# Recognition of a *Campylobacter sputorum* Carrier Domain by a Nanobody

The target is the carrier domain-containing protein from *Campylobacter sputorum*, shown here as: MDKKIADIVINCLDETVQNYTDLTLKADENTIIFGENGALDSLALVALISEIESEISNKFNKDIILASEKAMSMKNSPFLNVKSLSKFIYEEMNESNGN

The binder is a nanobody, numbered sequentially along the chain, and its starting design was: QVQLVESGGGLVQPGGSLRLSCAASGSTFSLKWHGWYRQAPGKQRELVAHINNRGKTLYADSVKGRFTISRDNAKNTVYLQMNSLKPEDTAVYYCNEISDDEFLKIYFSGVLKGSWGQGTQVTVSS

Co-folded model of the target and the binder:
Amino acid sequence: MDKKIADIVINCLDETVQNYTDLTLKADENTIIFGENGALDSLALVALISEIESEISNKFNKDIILASEKAMSMKNSPFLNVKSLSKFIYEEMNESNGN
Amino acid sequence: QVQLVESGGGLVQPGGSLRLSCAASGSTFSLKWHGWYRQAPGKQRELVAHINNRGKTLYADSVKGRFTISRDNAKNTVYLQMNSLKPEDTAVYYCNEISDDEFLKIYFSGVLKGSWGQGTQVTVSS
């Protein structure tokens, strides 16, 4: 469910911003995560991704890998904002079903 | 230019502790990022812990609660305190010094960017 995934991303992002940055923000679907004007540096981004992978494993019993060479090579970065990351997670979960 | 020297490895029984040190020279230590990675025989080098120039830390899930990374800017030294050691922690441990943009390349792609030490062996065996 796209809404469930987006809620996971938003909750994890809010925690990561609180723990790794001095920013005060409440994330939404358009929040820029990484890159120019992004909330997170690369360490915080990896912390976010690791927490999301853990939450997906716990809530959906699926082990996906978002921190991958595939993600780094995509023409449009999945880590740009909440919406793009949520879409990427959904696609990776569906590929995991093929196993 | 930048030289990193690890020490503190050795043979220890399960449940034991070790403290690794990595002394750096030839760098602007306080402005850089530092990490500990490990490589077991037949496996790829993996992140253990990382600390950025602001003191924020990241740990692999397998070591959370048991290992602590820290650094002393006055001594240009990064440390890894390893407690409750298990046989699966047996590996060569490497420290590195990098800039922030190099971190993603190492983490996502396994590319060994930045400065690395020669490694120190940690063996956990009864």

Every structure described here is a model, and every effect on binding is a computed prediction, not a measurement.

## The Leu43 patch and the Tyr20 edge

The first variant combined Leu58Trp, in the second binding loop (CDR2), with Tyr107Asp, in the third (CDR3). Leu58 had packed against the target's Leu43, Val46 and Ala47, and Tyr107 against its Val46 and Ala67. The pair was evaluated for its effect on binding to the target, and the predicted call was strongly unfavorable. The starting design remained the template. Neither new side chain settled into a reliable position, so their contacts cannot be read. A charged Asp107 probably suits the apolar surface at Val46 and Ala67 poorly, but the two swaps were not separated.

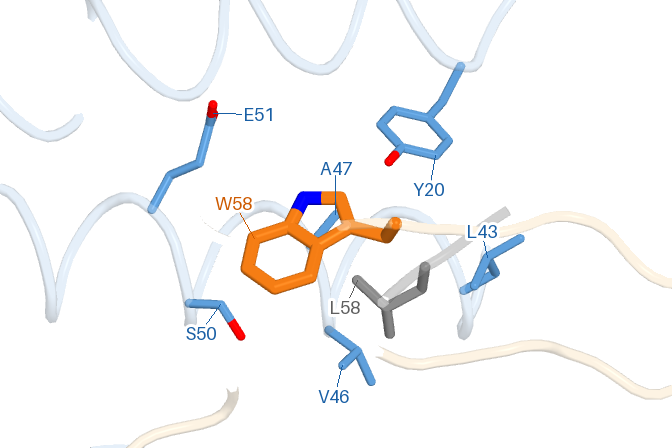
Close-up of Leu58Trp, with the old side chain in gray, the new one in orange and the target's Tyr20, Leu43, Val46, Ala47, Ser50 and Glu51 in blue. Each close-up shows one of several predicted models, with close polar atoms joined by dashes; the text counts only contacts that most of the models share.

The next variant was Lys56Arg, also in CDR2, where the lysine had rested against the target's Tyr20. The read on this swap was probably no real difference in predicted affinity, and the template stayed as it was. Arg56 hydrogen-bonded to the backbone of Tyr20, touched Tyr20 and Thr21, and formed a salt bridge with the target's Asp22. Elsewhere, His50 lost its packing on Leu43, and Thr57 lost its backbone hydrogen bond to Tyr20. Those losses may have offset the new polar contacts.

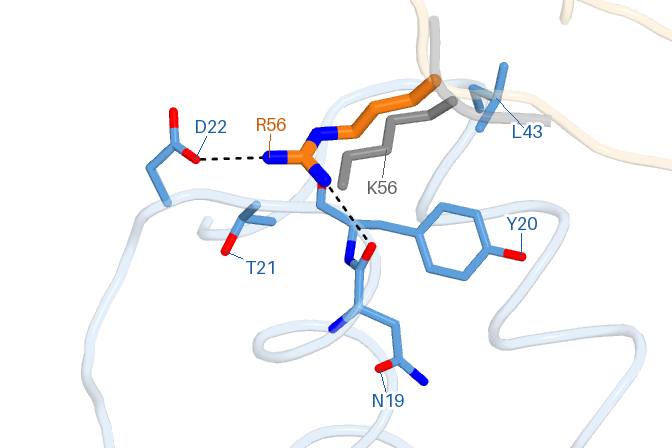
Close-up of Lys56Arg beside the target's Asn19, Tyr20, Thr21, Asp22 and Leu43.

## The pocket around Met72 and Phe79

Phe108His changed a CDR3 residue that had packed against the target's Ile49, Ala67, Ser68, Met72 and Phe79. The swap made predicted binding much weaker, and it was not carried forward. The model gave His108 no dependable placement. Histidine keeps an aromatic ring but is more polar than phenylalanine, a likely handicap among these mostly apolar neighbors.

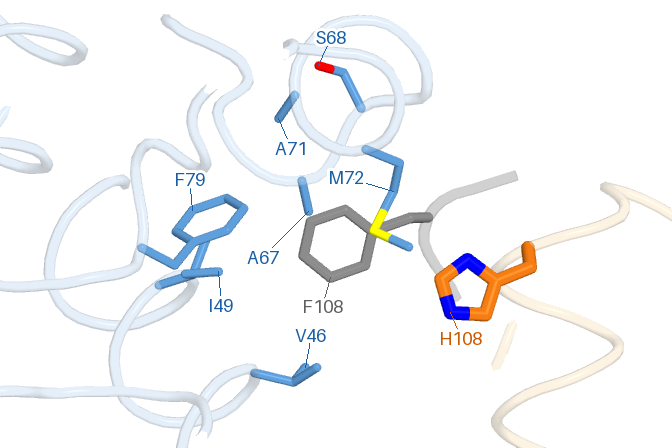
Close-up of Phe108His, laid onto the earlier design's pose, with the target's Val46, Ile49, Ala67, Ser68, Ala71, Met72 and Phe79.

A double variant followed: Lys56Glu in CDR2 and Leu104Ile in CDR3. Lys56 had packed on the target's Tyr20, and Leu104 on its Phe34, Ser42 and Leu45. The pair was evaluated for its effect on binding to the target, and the predicted call was unfavorable by a wide margin. The template was kept. Both new side chains were modelled too uncertainly to assign contacts. Glu56 would bring negative charge near the target's acidic Asp22, a plausible problem, but the share owed to Leu104Ile is unknown.

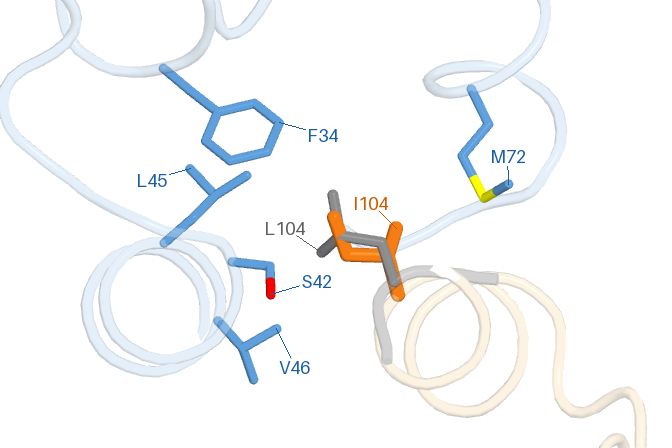
Close-up of Leu104Ile beside the target's Phe34, Ser42, Leu45, Val46 and Met72.

Phe108Thr returned to the phenylalanine that filled the space between the target's Ile49, Ala67, Ser68, Met72 and Phe79. The read on it was probably a large loss in predicted affinity, so Phe108 stayed in the template. Thr108 had no trustworthy position in the model. Threonine is smaller and more polar than phenylalanine, and probably cannot replace its apolar bulk.

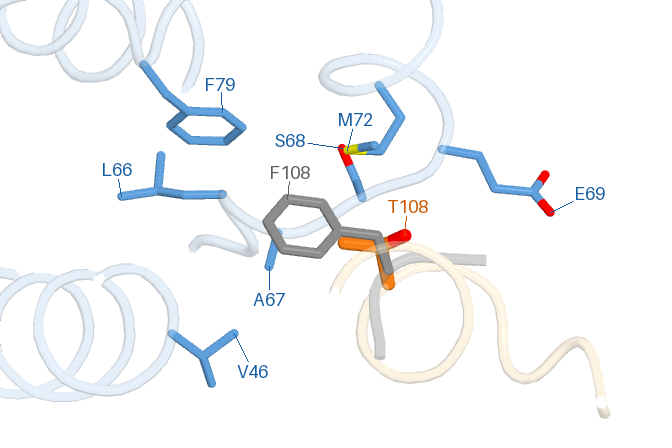
Close-up of Phe108Thr beside the target's Val46, Leu66, Ala67, Ser68, Glu69, Met72 and Phe79.

## Asp41, Ser42 and the neighboring surface

Asn52Asp changed a CDR2 residue that had made only slight contact with the target's Asp41 and Leu43. The swap made predicted binding stronger, and Asp52 was carried into the template. The new side chain packed on Leu43, while the binder's Trp33 also came to rest on the target's Ser42. Asp52 sat close to Asp41, a pairing of like charges that would normally be unfavorable. The added packing may have helped, but the contacts do not fully explain the gain.

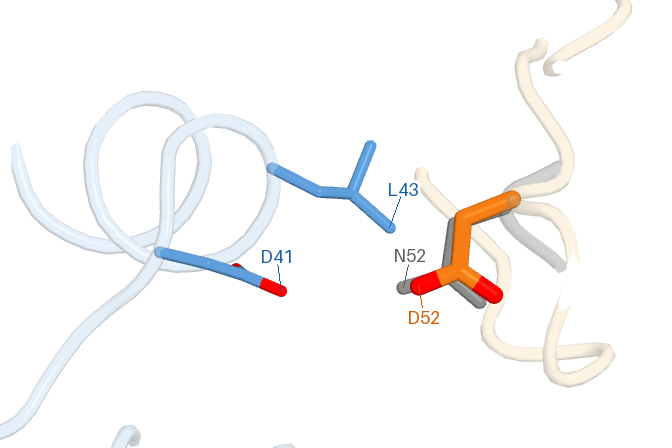
Close-up of Asn52Asp beside the target's Asp41 and Leu43.

Tyr107Phe removed only a hydroxyl group from a CDR3 side chain that had packed on the target's Val46 and Ala67. It was evaluated for its effect on binding to the target, and the predicted call was strongly unfavorable. The template, with Asp52, was unchanged. Phe107 still packed on both Val46 and Ala67, so the listed contacts do not account for the drop. The missing hydroxyl may matter in a way they do not show.

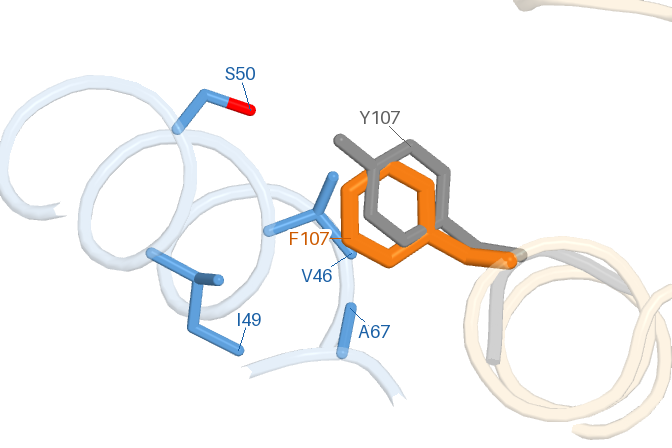
Close-up of Tyr107Phe beside the target's Val46, Ile49, Ser50 and Ala67.

Asp100Glu lengthened an acidic CDR3 side chain by one carbon. In the template, Asp100 had only brushed the target's Ser42. The read on this swap was probably a gain in predicted affinity, and Glu100 joined Asp52 in the template. Glu100 packed on Ser42 and hydrogen-bonded to both its side chain and its backbone, though it also lay near the like-charged Asp41. The extra length probably allowed the better engagement of Ser42.

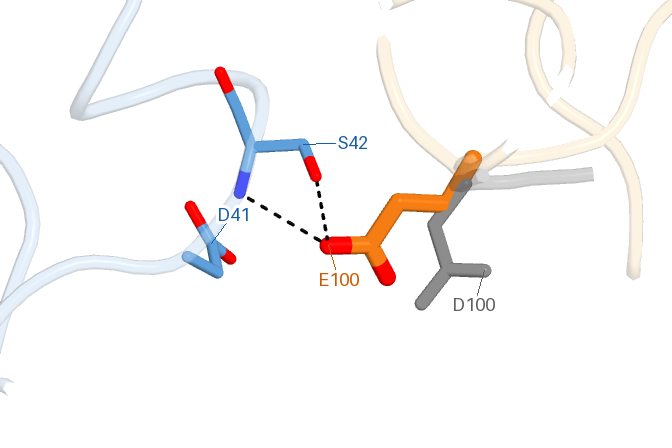
Close-up of Asp100Glu beside the target's Asp41 and Ser42.

## From Tyr20 across to Met72

Lys56Leu replaced a charged CDR2 side chain with an apolar one, at a point where the lysine packed on the target's Tyr20. The swap made predicted binding no different, and Lys56 was retained. Leu56 also packed on Tyr20. The lysine's charge had no evident partner in the template, which may be why its removal cost little.

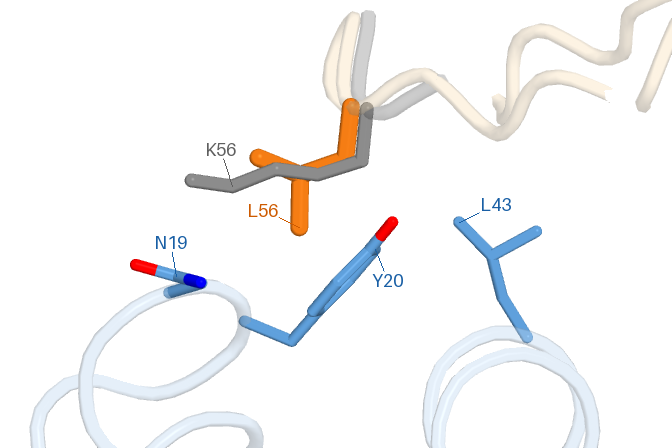
Close-up of Lys56Leu beside the target's Asn19, Tyr20 and Leu43.

Lys56Arg was then made together with Lys105Leu, in CDR3. Lys56 still packed on the target's Tyr20, whereas Lys105 had no steady contact with the target. The pair was evaluated for its effect on binding to the target, and the predicted call was favorable. Both swaps entered the template. Arg56 hydrogen-bonded to the backbone of Tyr20, packed on Leu43 and formed a salt bridge with Asp41. Leu105 packed on the target's Met72, and the binder's His50 packed on Leu43. Charge pairing at Asp41 and apolar contact at Met72 are both plausible contributors, but neither swap was tested alone in this template.

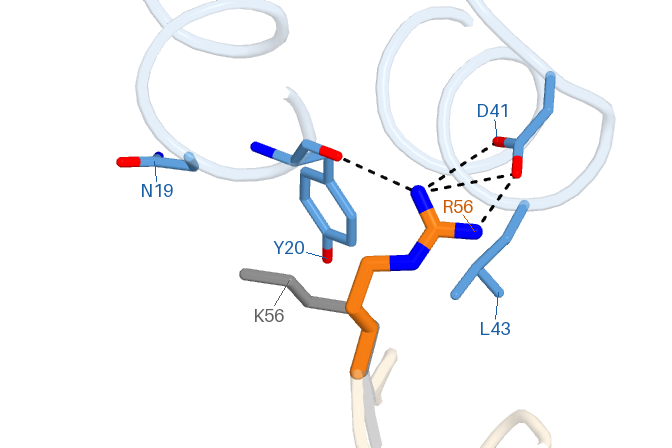
Close-up of Lys56Arg beside the target's Asn19, Tyr20, Asp41 and Leu43.

## The third loop, from residue 100 to residue 109

Leu104Met and Phe108Val were introduced together. Leu104 had packed on the target's Phe34 and Ser42, and Phe108 on its Ile49, Ala67, Ser68, Met72 and Phe79. The read on the pair was probably a large loss in predicted affinity, and neither swap was kept. Met104 moved to Leu45, Val46 and Met72, while Val108 touched Ala67, Ser68, Glu69 and Met72 but no longer reached Ile49 or Phe79. Glu100 also lost its contacts with Ser42. Valine's smaller size probably left the Phe108 site underfilled, though the effect of Leu104Met cannot be separated.

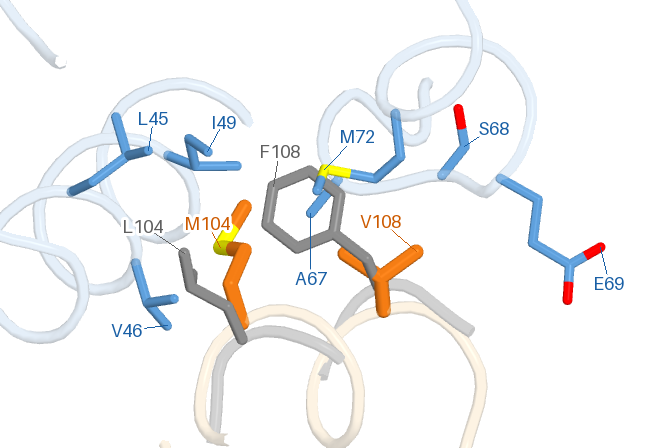
Close-up of Phe108Val and Leu104Met beside the target's Leu45, Val46, Ile49, Ala67, Ser68, Glu69 and Met72.

Leu104Tyr tested a larger, aromatic side chain where leucine packed on the target's Phe34 and Ser42. The swap made predicted binding much weaker, and Leu104 remained. Tyr104 kept both contacts and added Leu45, but Leu105 lost Met72 and Phe108 lost Ser68. The added bulk may have disturbed these neighbors.

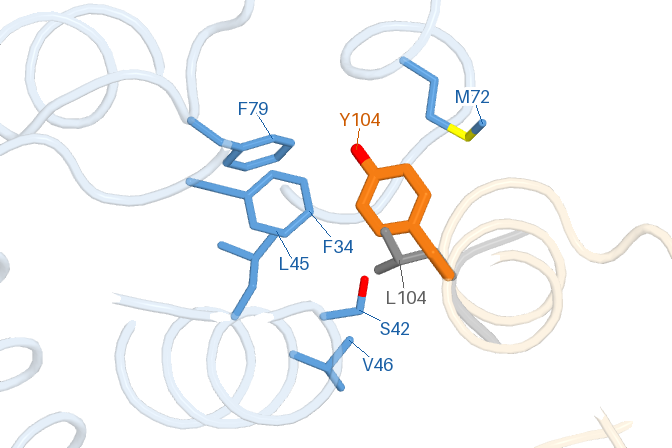
Close-up of Leu104Tyr beside the target's Phe34, Ser42, Leu45, Val46, Met72 and Phe79.

Glu100Ser shortened the side chain that packed on and hydrogen-bonded to the target's Ser42 while lying near Asp41. It was evaluated for its effect on binding to the target, and the predicted call was unfavorable. Glu100 was retained. Ser100 had little remaining contact with Ser42; it is probably too short to replace the glutamate's interactions.

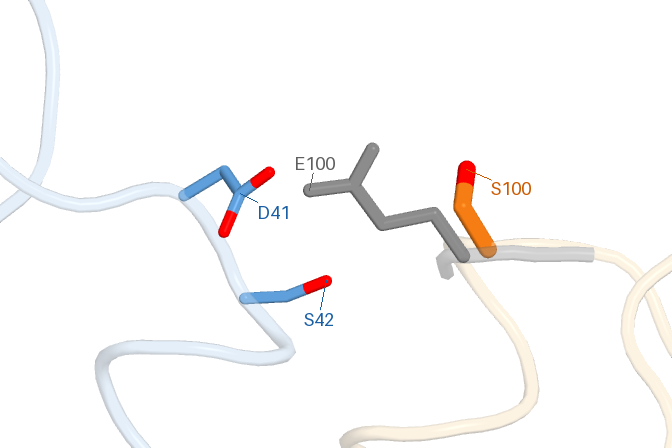
Close-up of Glu100Ser beside the target's Asp41 and Ser42.

Leu104Gln was paired with Leu105Phe. Leu104 had packed on the target's Phe34 and Ser42, and Leu105 on its Met72. The read on the pair was probably a large loss in predicted affinity, so both leucines stayed. Gln104 packed on Phe34 and hydrogen-bonded to Ser42, while Phe105 still packed on Met72. Glutamine's polarity may be a poor match beside Phe34, but the swaps were not isolated.

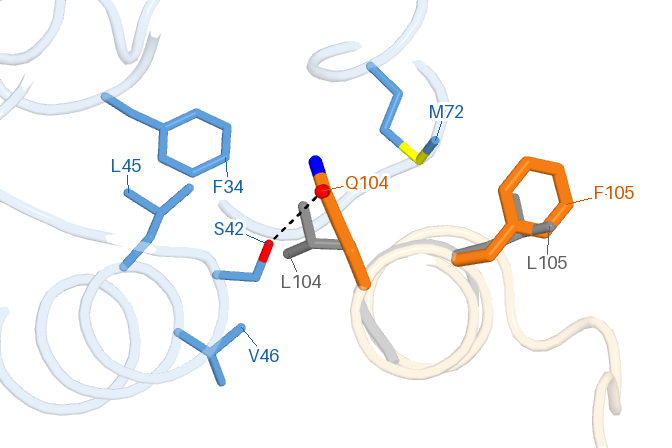
Close-up of Leu104Gln and Leu105Phe beside the target's Phe34, Ser42, Leu45, Val46 and Met72.

Tyr107Ser cut back the tyrosine that packed on the target's Val46 and Ala67. The swap made predicted binding weaker, and the template did not change. Ser107 still touched Val46 but lost Ala67, consistent with a cost for removing the large side chain.

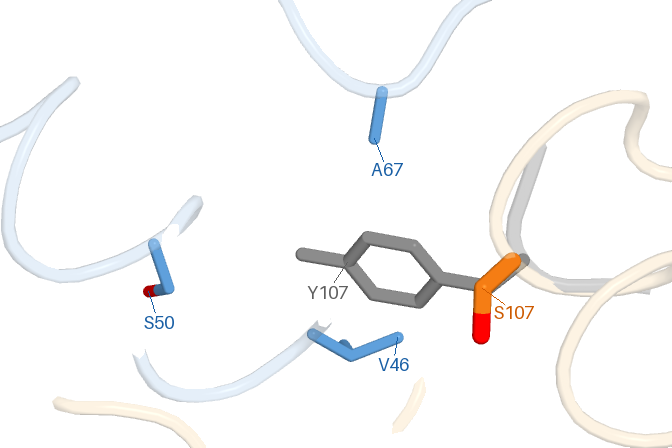
Close-up of Tyr107Ser beside the target's Val46, Ser50 and Ala67.

Phe108Gln was combined with Ser109Arg. Phe108 had packed on the target's Ile49, Ala67, Ser68, Met72 and Phe79, and Ser109 on its Glu69. The pair was evaluated for its effect on binding to the target, and the predicted call was strongly unfavorable. The template was again retained. Neither new side chain could be placed with confidence. Polar Gln108 is probably a poor substitute for phenylalanine, while any attraction between Arg109 and Glu69 remains unresolved.

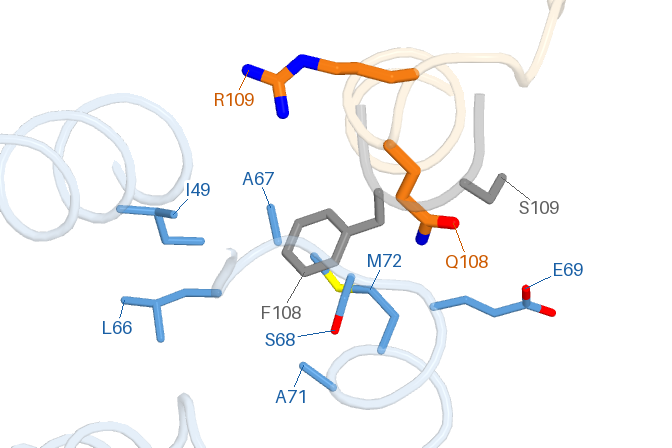
Close-up of Phe108Gln and Ser109Arg beside the target's Ile49, Leu66, Ala67, Ser68, Glu69, Ala71 and Met72.

The best design overall was therefore the template carrying Asn52Asp, Asp100Glu, Lys56Arg and Lys105Leu. It was predicted to bind far better than the starting design, with a confidently modelled interface: QVQLVESGGGLVQPGGSLRLSCAASGSTFSLKWHGWYRQAPGKQRELVAHIDNRGRTLYADSVKGRFTISRDNAKNTVYLQMNSLKPEDTAVYYCNEISEDEFLLIYFSGVLKGSWGQGTQVTVSS

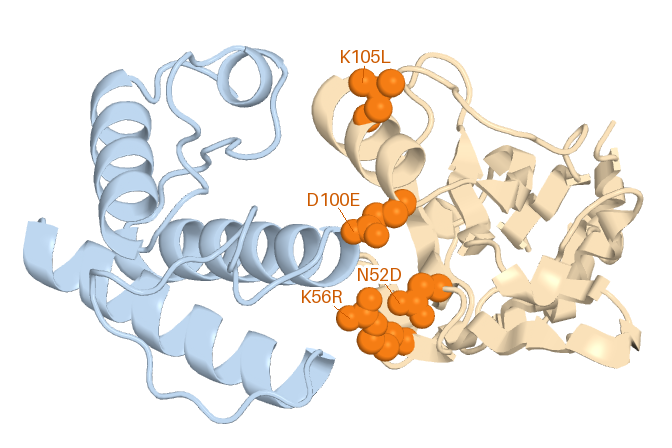
The whole final complex, with the target in pale blue, the binder in pale orange and the side chains that differ from the start shown as orange spheres.

## What this target wants from a binder

The predictions favor a broad apolar contact surface with selected polar contacts at its edge. Phe108 is central: it packs among Ile49, Ala67, Ser68, Met72 and Phe79, and every replacement tried there accompanied a large predicted loss. Histidine and threonine failed to substitute for it on their own; valine and glutamine were tested only alongside other swaps. A large, apolar aromatic side chain is the favored choice.

At position 104, the predictions favor leucine against Phe34 and Ser42. Tyrosine was unfavorable alone, while the evidence against isoleucine, methionine and glutamine comes from pairs. Tyrosine is favored at position 107, although the contacts do not explain why phenylalanine fared so poorly. Leu58 should probably stay against Leu43, Val46 and Ala47, but its only replacement was also part of a pair.

Near Asp41 and Ser42, glutamate at position 100 is favored over both aspartate and serine, and aspartate at position 52 over asparagine. These acids succeeded despite their proximity to Asp41, so a like charge nearby is a caution, not a veto. Position 56 is more tolerant: lysine, arginine and leucine were predicted to be similar in single swaps. Arginine there and leucine at position 105 were favorable together, with their separate contributions unknown.

The main things to avoid are shrinking or adding polarity at Phe108, enlarging Leu104, and shortening Glu100. A new contact alone is not enough if neighboring residues lose theirs.